Interviewer: Which surface does the binder cover? The target is a DUF4242 domain-containing protein from Chloroflexota: MARFIVVHKAPFTEEELIARAKAAPSYMPEGVSWRCSYCDFASSRHFCEWEAPDEKVLKRVLTFTQTPFETIHRVRRMDAVKAEFEK
The starting design is a 94-residue minibinder: GKKFISEFYEKYEDDPAAENIFKFLVKKLQEIASEKNKKKREKYIKEIYEIAEEMAKNRSKEFRKDVKKLVNLVIEEFMKKNFSSEFKKKKKKQ

In silico complex, binder last:
């Protein structure tokens, strides 16, 4: 299981993002989940955190749900307060 | 888990008909998620079943069966997660 940041440049409204978040769990394959997003509404760019088995599976989900993206980055989360990487 | 959904993604990976049905389903679920009127939500759910069946009608028996199962599983999970009181009420009436 890996963590990804997917970057979208899209004019999503706050309401649209909430609706997407409510619907998403019902059609995700095993091991794929949208965890959270950091939304820059001023530039219409959203940084979405995903869990997925690998990038290939994640891209398939994004294609099937017509969720276009700029970039996908496999990442690890570092907790600066604890000065450690998250498990 | 949702093993059937995973298998559906793999089985129909390069199939535009499957992608179009998913697109429709995802869009309608987003509309239902924002709809406050219960009667309108019930109408939209009925429309999902009807339109998905129409979109798949000229495809193989296997595809039509898989689409029916997919739609049913997805709607059930969606209603259970987002409208649980309404979901329980329906079950009790039977």
């Amino acid at each position: 299981m890996a963590r990804f940041i997917v970057v979208h440049k899209a004019p999503f409204t706050e309401e649209e993002l909430i609706a997407r978040a409510k619907a998403a769990p019902s059609y995700m394959p095993e091991g794929v989940s949208w965890r959270c997003s950091y939304c820059d509404f001023a530039s219409s760019r959203h940084f979405c955190e995903w869990e997925a088995p690998d990038e290939k599976v994640l891209k398939r989900v994004l294609t099937f749900t017509q969720t276009p993206f700029e970039t996908i980055h496999r990442v690890r989360r570092m907790d600066a307060v604890k000065a450690e990487f998250e498990k | 888990g949702k093993k059937f959904i995973s298998e559906f993604y793999e089985k129909y990976e390069d199939d535009p008909a499957a992608e179009n049905i998913f697109k429709f389903l995802v869009k309608k679920l987003q509309e239902i998620a924002s709809e406050k009127n219960k009667k309108k939500r019930e109408k939209y759910i009925k429309e999902i079943y009807e339109i998905a069946e129409e979109m798949a009608k000229n495809r193989s028996k296997e595809f039509r069966k898989d689409v029916k199962k997919l739609v049913n599983l997805v709607i059930e999970e969606f209603m259970k997660k987002n409208f649980s009181s309404e979901f329980k009420k329906k079950k009790k009436k039977q």

Designer: It covers two helical stretches of the target, Ala19 to Tyr27 and Arg60 to Thr65, and the loop residues following each, using its first, second and fourth helices. All structures and binding outcomes here are computed, not measured.

Interviewer: In the binder, would glutamine in place of Glu19 and arginine in place of Lys81 tighten or loosen the grip?

Designer: Tighten it, the predictions say. Gln19 still rests on target Phe64, and Arg81 on target Pro25, while binder Phe22 gains target Thr65. Removing a charge beside an aromatic ring may help, but neither change is isolated. Both enter the parent sequence, the best design so far.

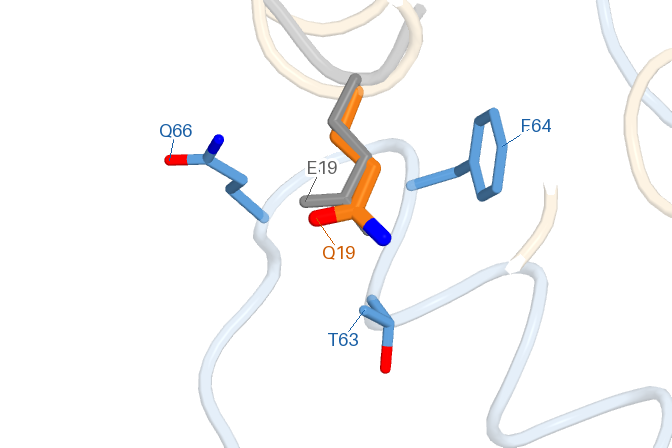
Glutamine replacing Glu19 near target Phe64, with the old side chain gray, the new orange and target residues blue. Here and below, any dashes link polar atoms that lie close in one sampled model; the description keeps to bonds found in a majority of the models.

Interviewer: My colleague thinks threonine in place of Ile5, alanine for Ser6, glutamate for Gln19 and serine for Ala33 would bind more poorly. True?

Designer: Yes, predicted binding is far poorer. The smaller Thr5 loses target Tyr27, and Ala6 lacks the hydroxyl that bonded to target Glu30's backbone. Ser33's new hydrogen bond to target Ala19 apparently cannot compensate.

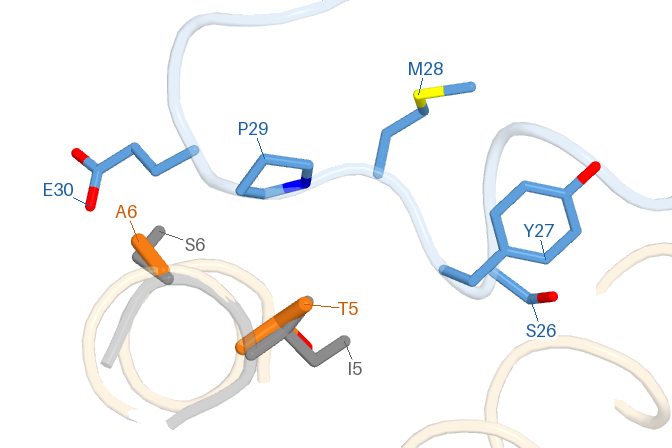
Threonine replacing Ile5 and alanine replacing Ser6, near target Tyr27, Pro29 and Glu30.

Interviewer: With arginine in place of Lys2, lysine for Glu13, phenylalanine for Leu29 and tryptophan for Phe78, is the binder stronger or weaker?

Designer: Much weaker, as modelled. Arg2 keeps its bonds to the target backbone, but Lys13 turns a salt bridge with target Arg60 into a meeting of like charges. Trp78 stops packing against target Ala23, which Phe29 only grazes. Any of these might contribute.

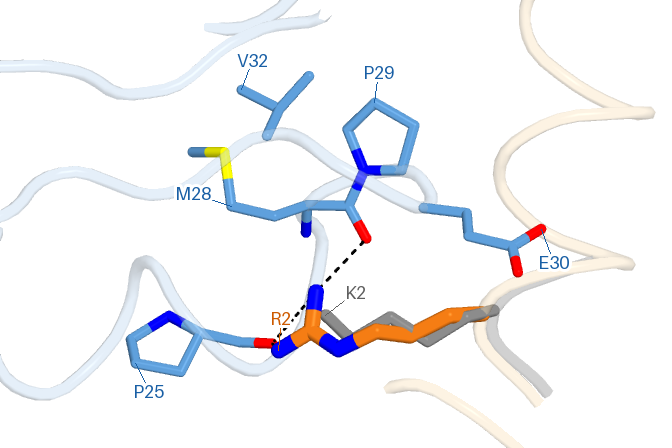
Arginine replacing Lys2, near target Pro25, Met28 and Glu30.

Interviewer: Isoleucine in place of Lys3, methionine for Val26, alanine for Gln30 and glycine for Val74: good idea or bad?

Designer: Bad; predicted affinity drops sharply. Met26 reaches more of the target, but Ala30 loses target Arg20, and Gly74 has no side chain to cover target Ser26 and Tyr27. Glycine may also destabilize the fourth helix.

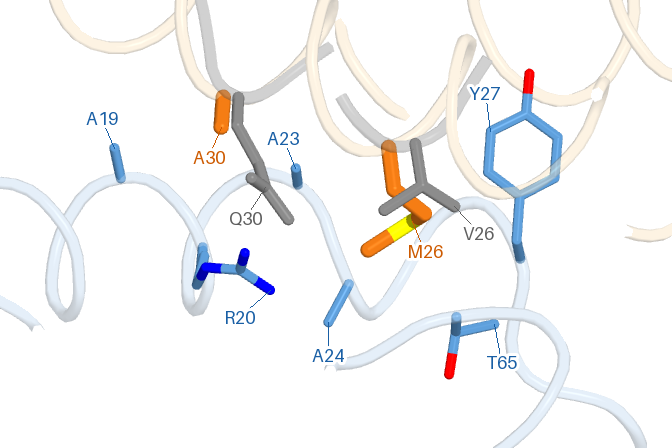
Methionine replacing Val26 and alanine replacing Gln30, near target Ala19, Arg20 and Tyr27.

Interviewer: Would glutamine in place of Glu13, tyrosine for Phe22, serine for Ala33 and threonine for Glu77 make a stronger or weaker candidate?

Designer: Far weaker, the models suggest. Gln13, Tyr22 and Ser33 hydrogen-bond to target Arg60, Tyr27 and Ala19 respectively, but the salt bridge goes and position 22 loses target Thr65. Burying hydroxyls may cost more than their bonds repay.

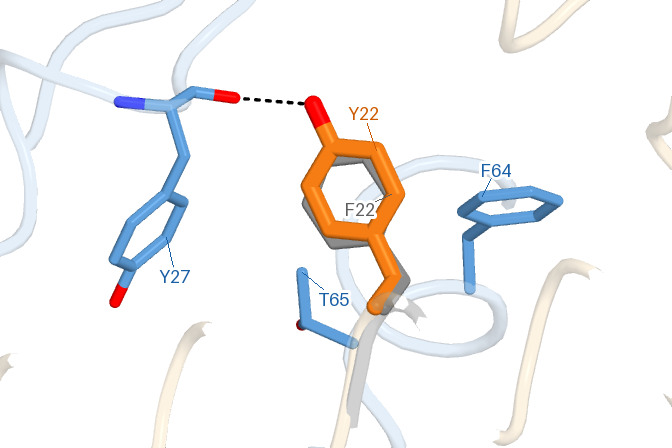
Tyrosine replacing Phe22, near target Tyr27, Phe64 and Thr65.

Interviewer: Would tryptophan in place of Phe78 and tyrosine for Arg81 tighten or loosen the grip?

Designer: Loosen it greatly, by prediction. Tyr81 retains target Pro25, but Trp78 only brushes target Ala23, where phenylalanine sat snugly. The larger ring may fit badly, though the tyrosine could share the blame.

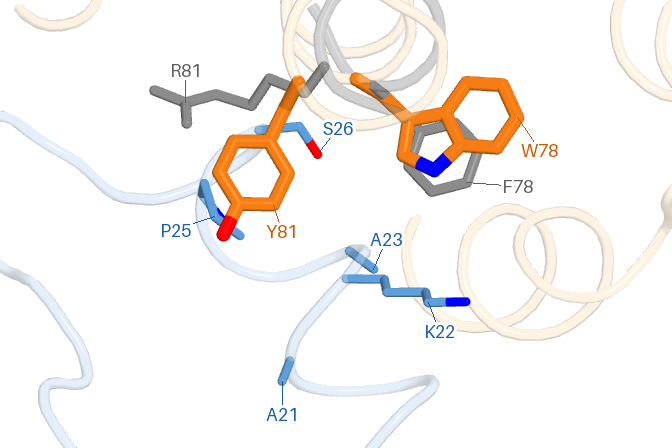
Tryptophan replacing Phe78 and tyrosine replacing Arg81, near target Ala23 and Pro25.

Interviewer: Is my colleague right that lysine in place of Ile5 and glutamate for Tyr12 would weaken binding?

Designer: Yes, weaker binding is expected. Lys5 bonds to the backbone of target Ser26 and Met28 but leaves Pro29, while binder Lys2 loses its own backbone bonds, perhaps displaced. Glu12 puts a charge near hydrophobic target Phe64.

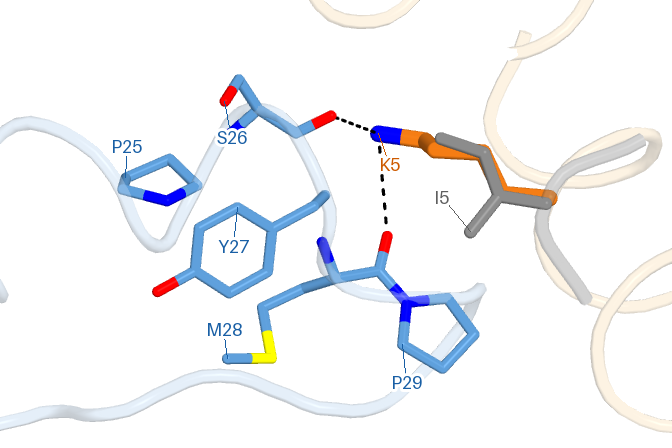
Lysine replacing Ile5, near target Ser26, Tyr27 and Met28.

Interviewer: With methionine in place of Ser6 and tyrosine for Glu77, is it stronger or weaker?

Designer: Weaker, in the predictions. Met6 trades the hydrogen bond to target Glu30 for packing against target Pro29 and Val57, while Tyr77 stays on target Ser26. That loop may prefer a small polar partner.

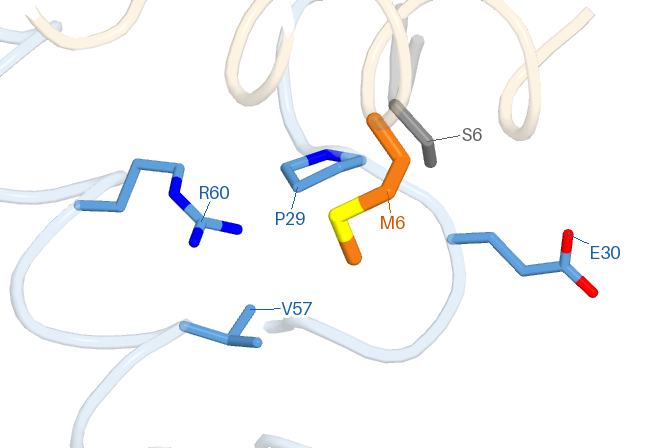
Methionine replacing Ser6, near target Pro29, Glu30 and Val57.

Interviewer: Leucine in place of Glu10, lysine for Glu13, valine for Phe22 and glutamate for Lys23: good idea or bad?

Designer: Neither; predicted binding holds steady, so the parent sequence stays. The salt bridge to target Arg60 and hydrogen bond to target Gln66 disappear, and Val22 keeps only target Phe64. The contacts don't explain this tolerance, but neither polar bond looks essential.

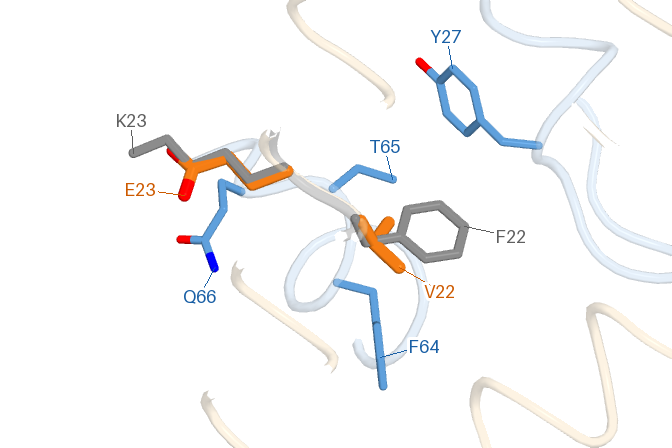
Valine replacing Phe22 and glutamate replacing Lys23, near target Phe64 and Gln66.

Interviewer: Would leucine in place of Lys23 and isoleucine for Gln30 make a stronger or weaker candidate?

Designer: Neither; it is modelled as equivalent and not kept. Leu23 exchanges the hydrogen bond to target Gln66 for added packing on target Thr65, plausibly an even trade. Ile30 covers target Ala19 and Arg20, as glutamine did.

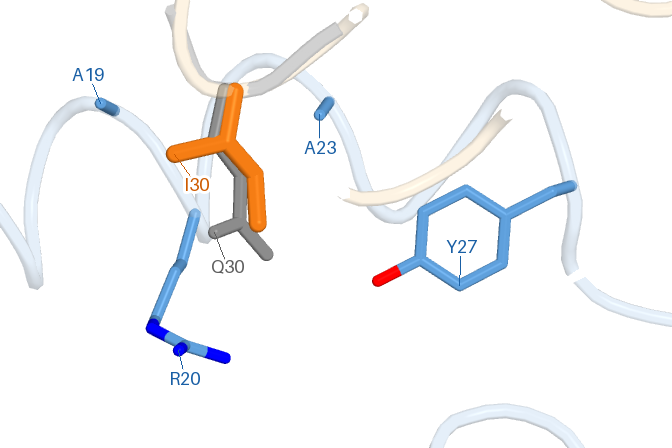
Isoleucine replacing Gln30, near target Ala19 and Arg20.

Interviewer: Would phenylalanine in place of Ile5, tyrosine for Phe8, threonine for Glu13 and methionine for Lys23 tighten or loosen the grip?

Designer: Loosen it considerably, as computed. Phe5 shifts from target Pro29 to Met28, Tyr8 loses target Phe64, and Thr13 hardly reaches target Arg60. Met23 gains target Phe64, but the first helix seems to sit less well.

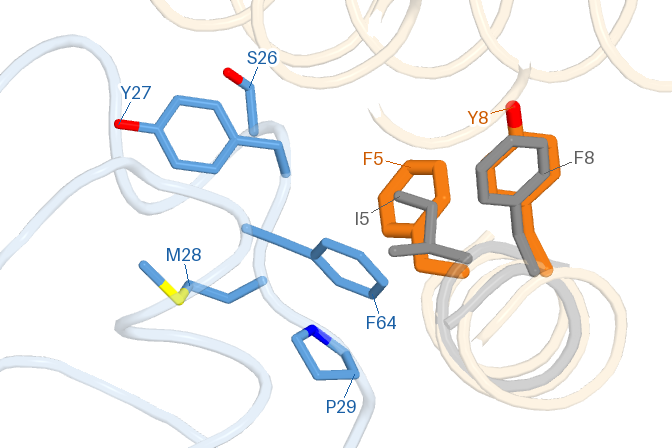
Phenylalanine replacing Ile5 and tyrosine replacing Phe8, near target Tyr27, Met28 and Phe64.

Interviewer: My colleague expects poorer binding with methionine in place of Tyr12, leucine for Lys23, isoleucine for Gln30 and methionine for Lys90. Do you agree?

Designer: No, it is predicted to bind more strongly, and all four join the parent sequence. Flexible, nonpolar Met12 packs against target Phe64, which tyrosine only skimmed; binder Glu13 joins it there as Phe8 withdraws. Leu23 and Ile30 were neutral as a pair and Met90 has no lasting target contact, so Met12 is the likeliest contributor, though never tested alone.

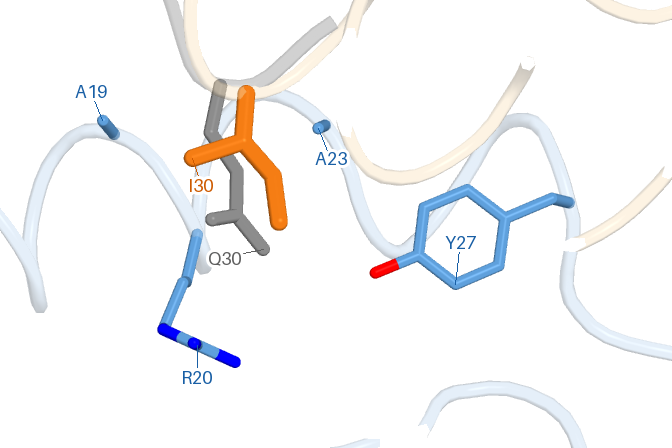
Isoleucine replacing Gln30, beside target Ala19, Arg20 and Ala23.

Interviewer: With threonine in place of Ser6 and isoleucine for Val74, is it stronger or weaker?

Designer: Neither; predicted binding is comparable. Thr6 preserves the hydroxyl bond to target Glu30 and adds target Pro29. Ile74 covers target Ser26 and Tyr27 like valine, while binder Ile5 slips off Tyr27.

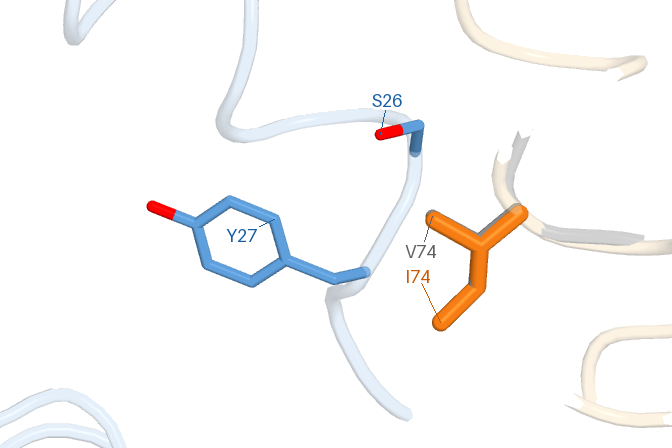
Isoleucine replacing Val74, near target Ser26 and Tyr27.

Interviewer: Aspartate in place of Glu10, with isoleucine for Val74: good idea or bad?

Designer: Neither; modelled affinity is level. Asp10 forms a salt bridge with target Arg60, which glutamate scarcely touched, but exposed salt bridges often add little. Binder Ile5 again loses target Tyr27.

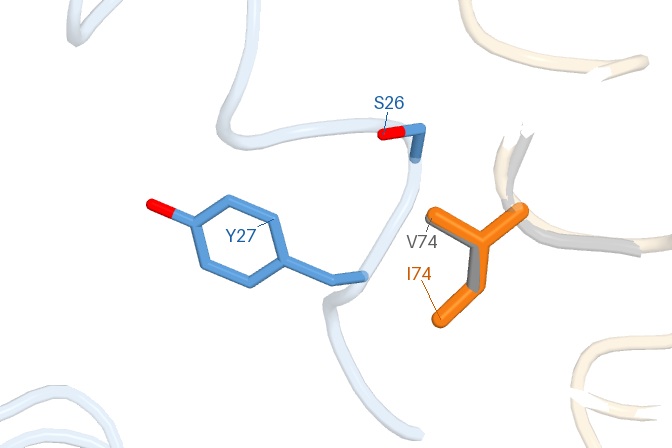
Isoleucine replacing Val74, with target Ser26 and Tyr27.

Interviewer: Would isoleucine in place of both Val74 and Lys91 make a stronger or weaker candidate?

Designer: It looks equivalent in the models. Position 91, in the fifth helix, stays clear of the target. Ile74 keeps valine's contacts, while binder Ile5 loses target Tyr27 and binder Phe22 loses target Phe64, without evident cost.

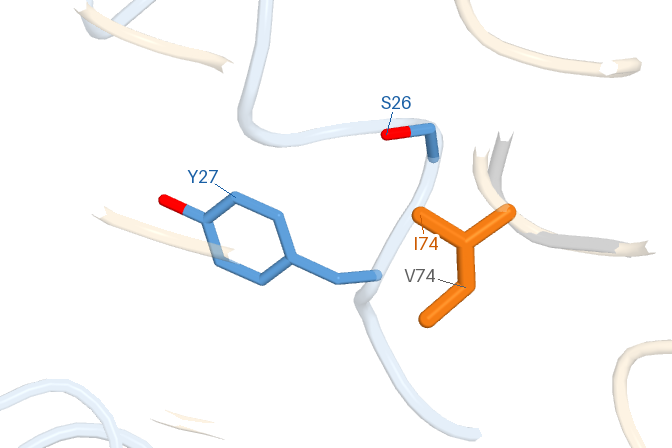
Isoleucine replacing Val74, beside target Ser26 and Tyr27.

Interviewer: Would lysine in place of Asn20, with isoleucine for Val74, tighten or loosen the grip?

Designer: Likely neither, by prediction. Binder position 20 has no stable target contact either way. Every Ile74 variant loses the contact between binder Ile5 and target Tyr27, so the extra carbon may just redistribute packing around that ring.

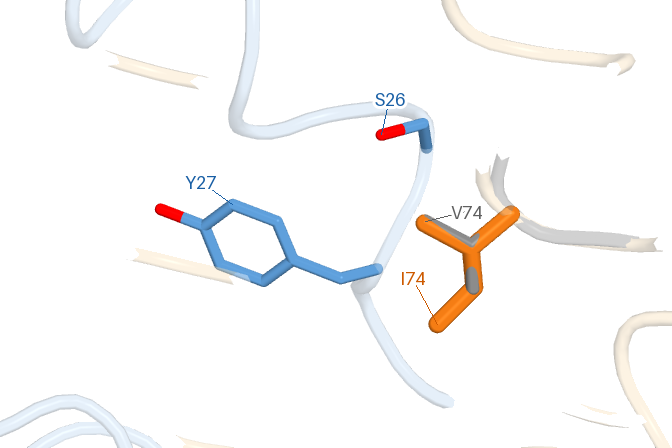
Isoleucine replacing Val74, next to target Ser26 and Tyr27.

Interviewer: My colleague suspects threonine in place of Glu13, leucine for Gln19, methionine for Leu23 and aspartate for Glu77 would bind more poorly. Is that so?

Designer: No, computed binding is comparable. Thr13 gives up the salt bridge to target Arg60, but binder Glu10 takes it over. Leu19 stays on target Phe64, Met23 loses target Thr65, and Asp77 hydrogen-bonds to target Ser26. Gains and losses may cancel.

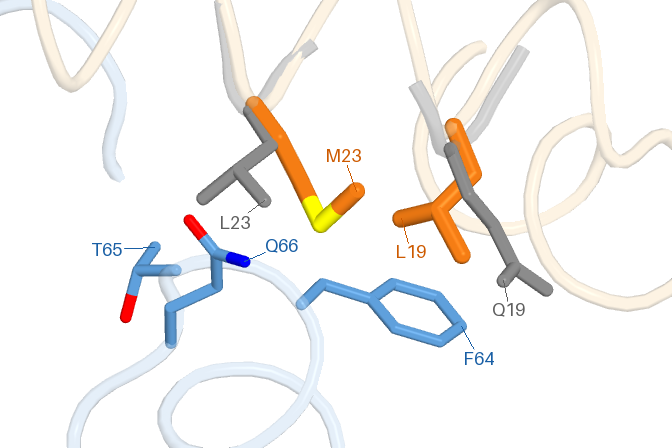
Methionine replacing Leu23 and leucine replacing Gln19, near target Phe64, Thr65 and Gln66.

Interviewer: With threonine in place of Ser6 and alanine for Glu77, is it stronger or weaker?

Designer: Neither; the prediction is much as before. Thr6 keeps the bond to target Glu30, and even alanine reaches target Ser26, suggesting position 77 needs no charge.

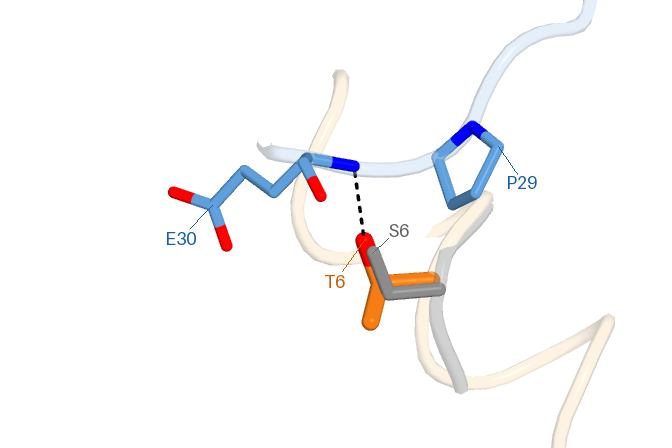
Threonine replacing Ser6, near target Pro29 and Glu30.

Interviewer: Aspartate in place of Lys3, tryptophan for Phe22, phenylalanine for Lys27 and threonine for Val74: good idea or bad?

Designer: Bad; predicted binding falls. Trp22 retains target Tyr27 and Phe64, and Phe27 gains target Gln66, but polar Thr74 and binder Ile5 both lose target Tyr27. Poorer cover of that ring is a plausible cause.

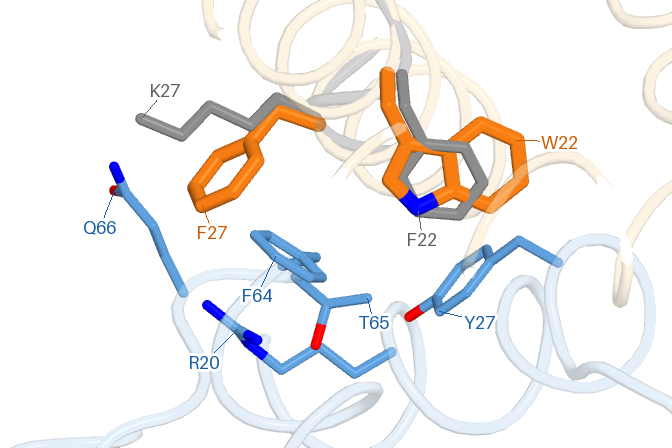
Tryptophan replacing Phe22 and phenylalanine replacing Lys27, near target Tyr27, Phe64 and Gln66.

Interviewer: Which design comes out best overall?

Designer: The one carrying Met12, Gln19, Leu23, Ile30, Arg81 and Met90. It has a confidently modelled interface and is predicted to bind far better than the start: GKKFISEFYEKMEDDPAAQNIFLFLVKKLIEIASEKNKKKREKYIKEIYEIAEEMAKNRSKEFRKDVKKLVNLVIEEFMKRNFSSEFKKMKKKQ

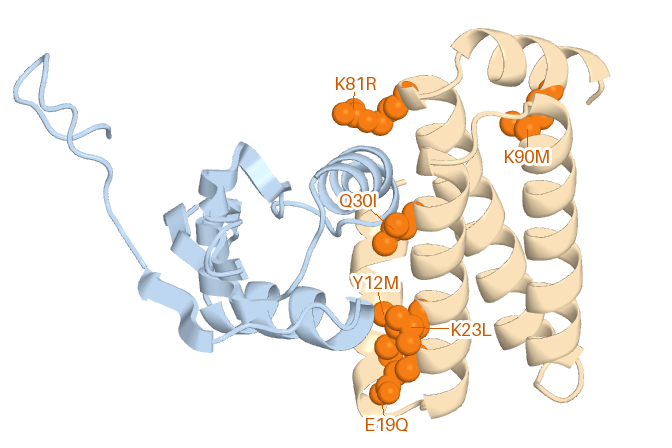
The final complex, with the target pale blue, the binder pale orange and changed side chains as orange spheres.

Interviewer: What does this target want from a binder?

Designer: The predictions favor nonpolar cover for its two exposed rings. Target Tyr27 takes binder Ile5, Phe22, Val26 and Val74; target Phe64 takes Met12, Phe22 and uncharged Gln19. Binder Tyr9, never varied, bridges the two regions. Around them, the models favor Lys2 and a small hydroxyl at position 6 for bonding to the target backbone, and Phe78 against target Ala23. Positions 23 and 77 are permissive, and Glu13's salt bridge appears dispensable.

Although the changes came in groups, the predictions argue against replacing Ile5, removing the hydroxyl at 6, larger rings at 22 or 78, serine at 33, and glycine or threonine at 74.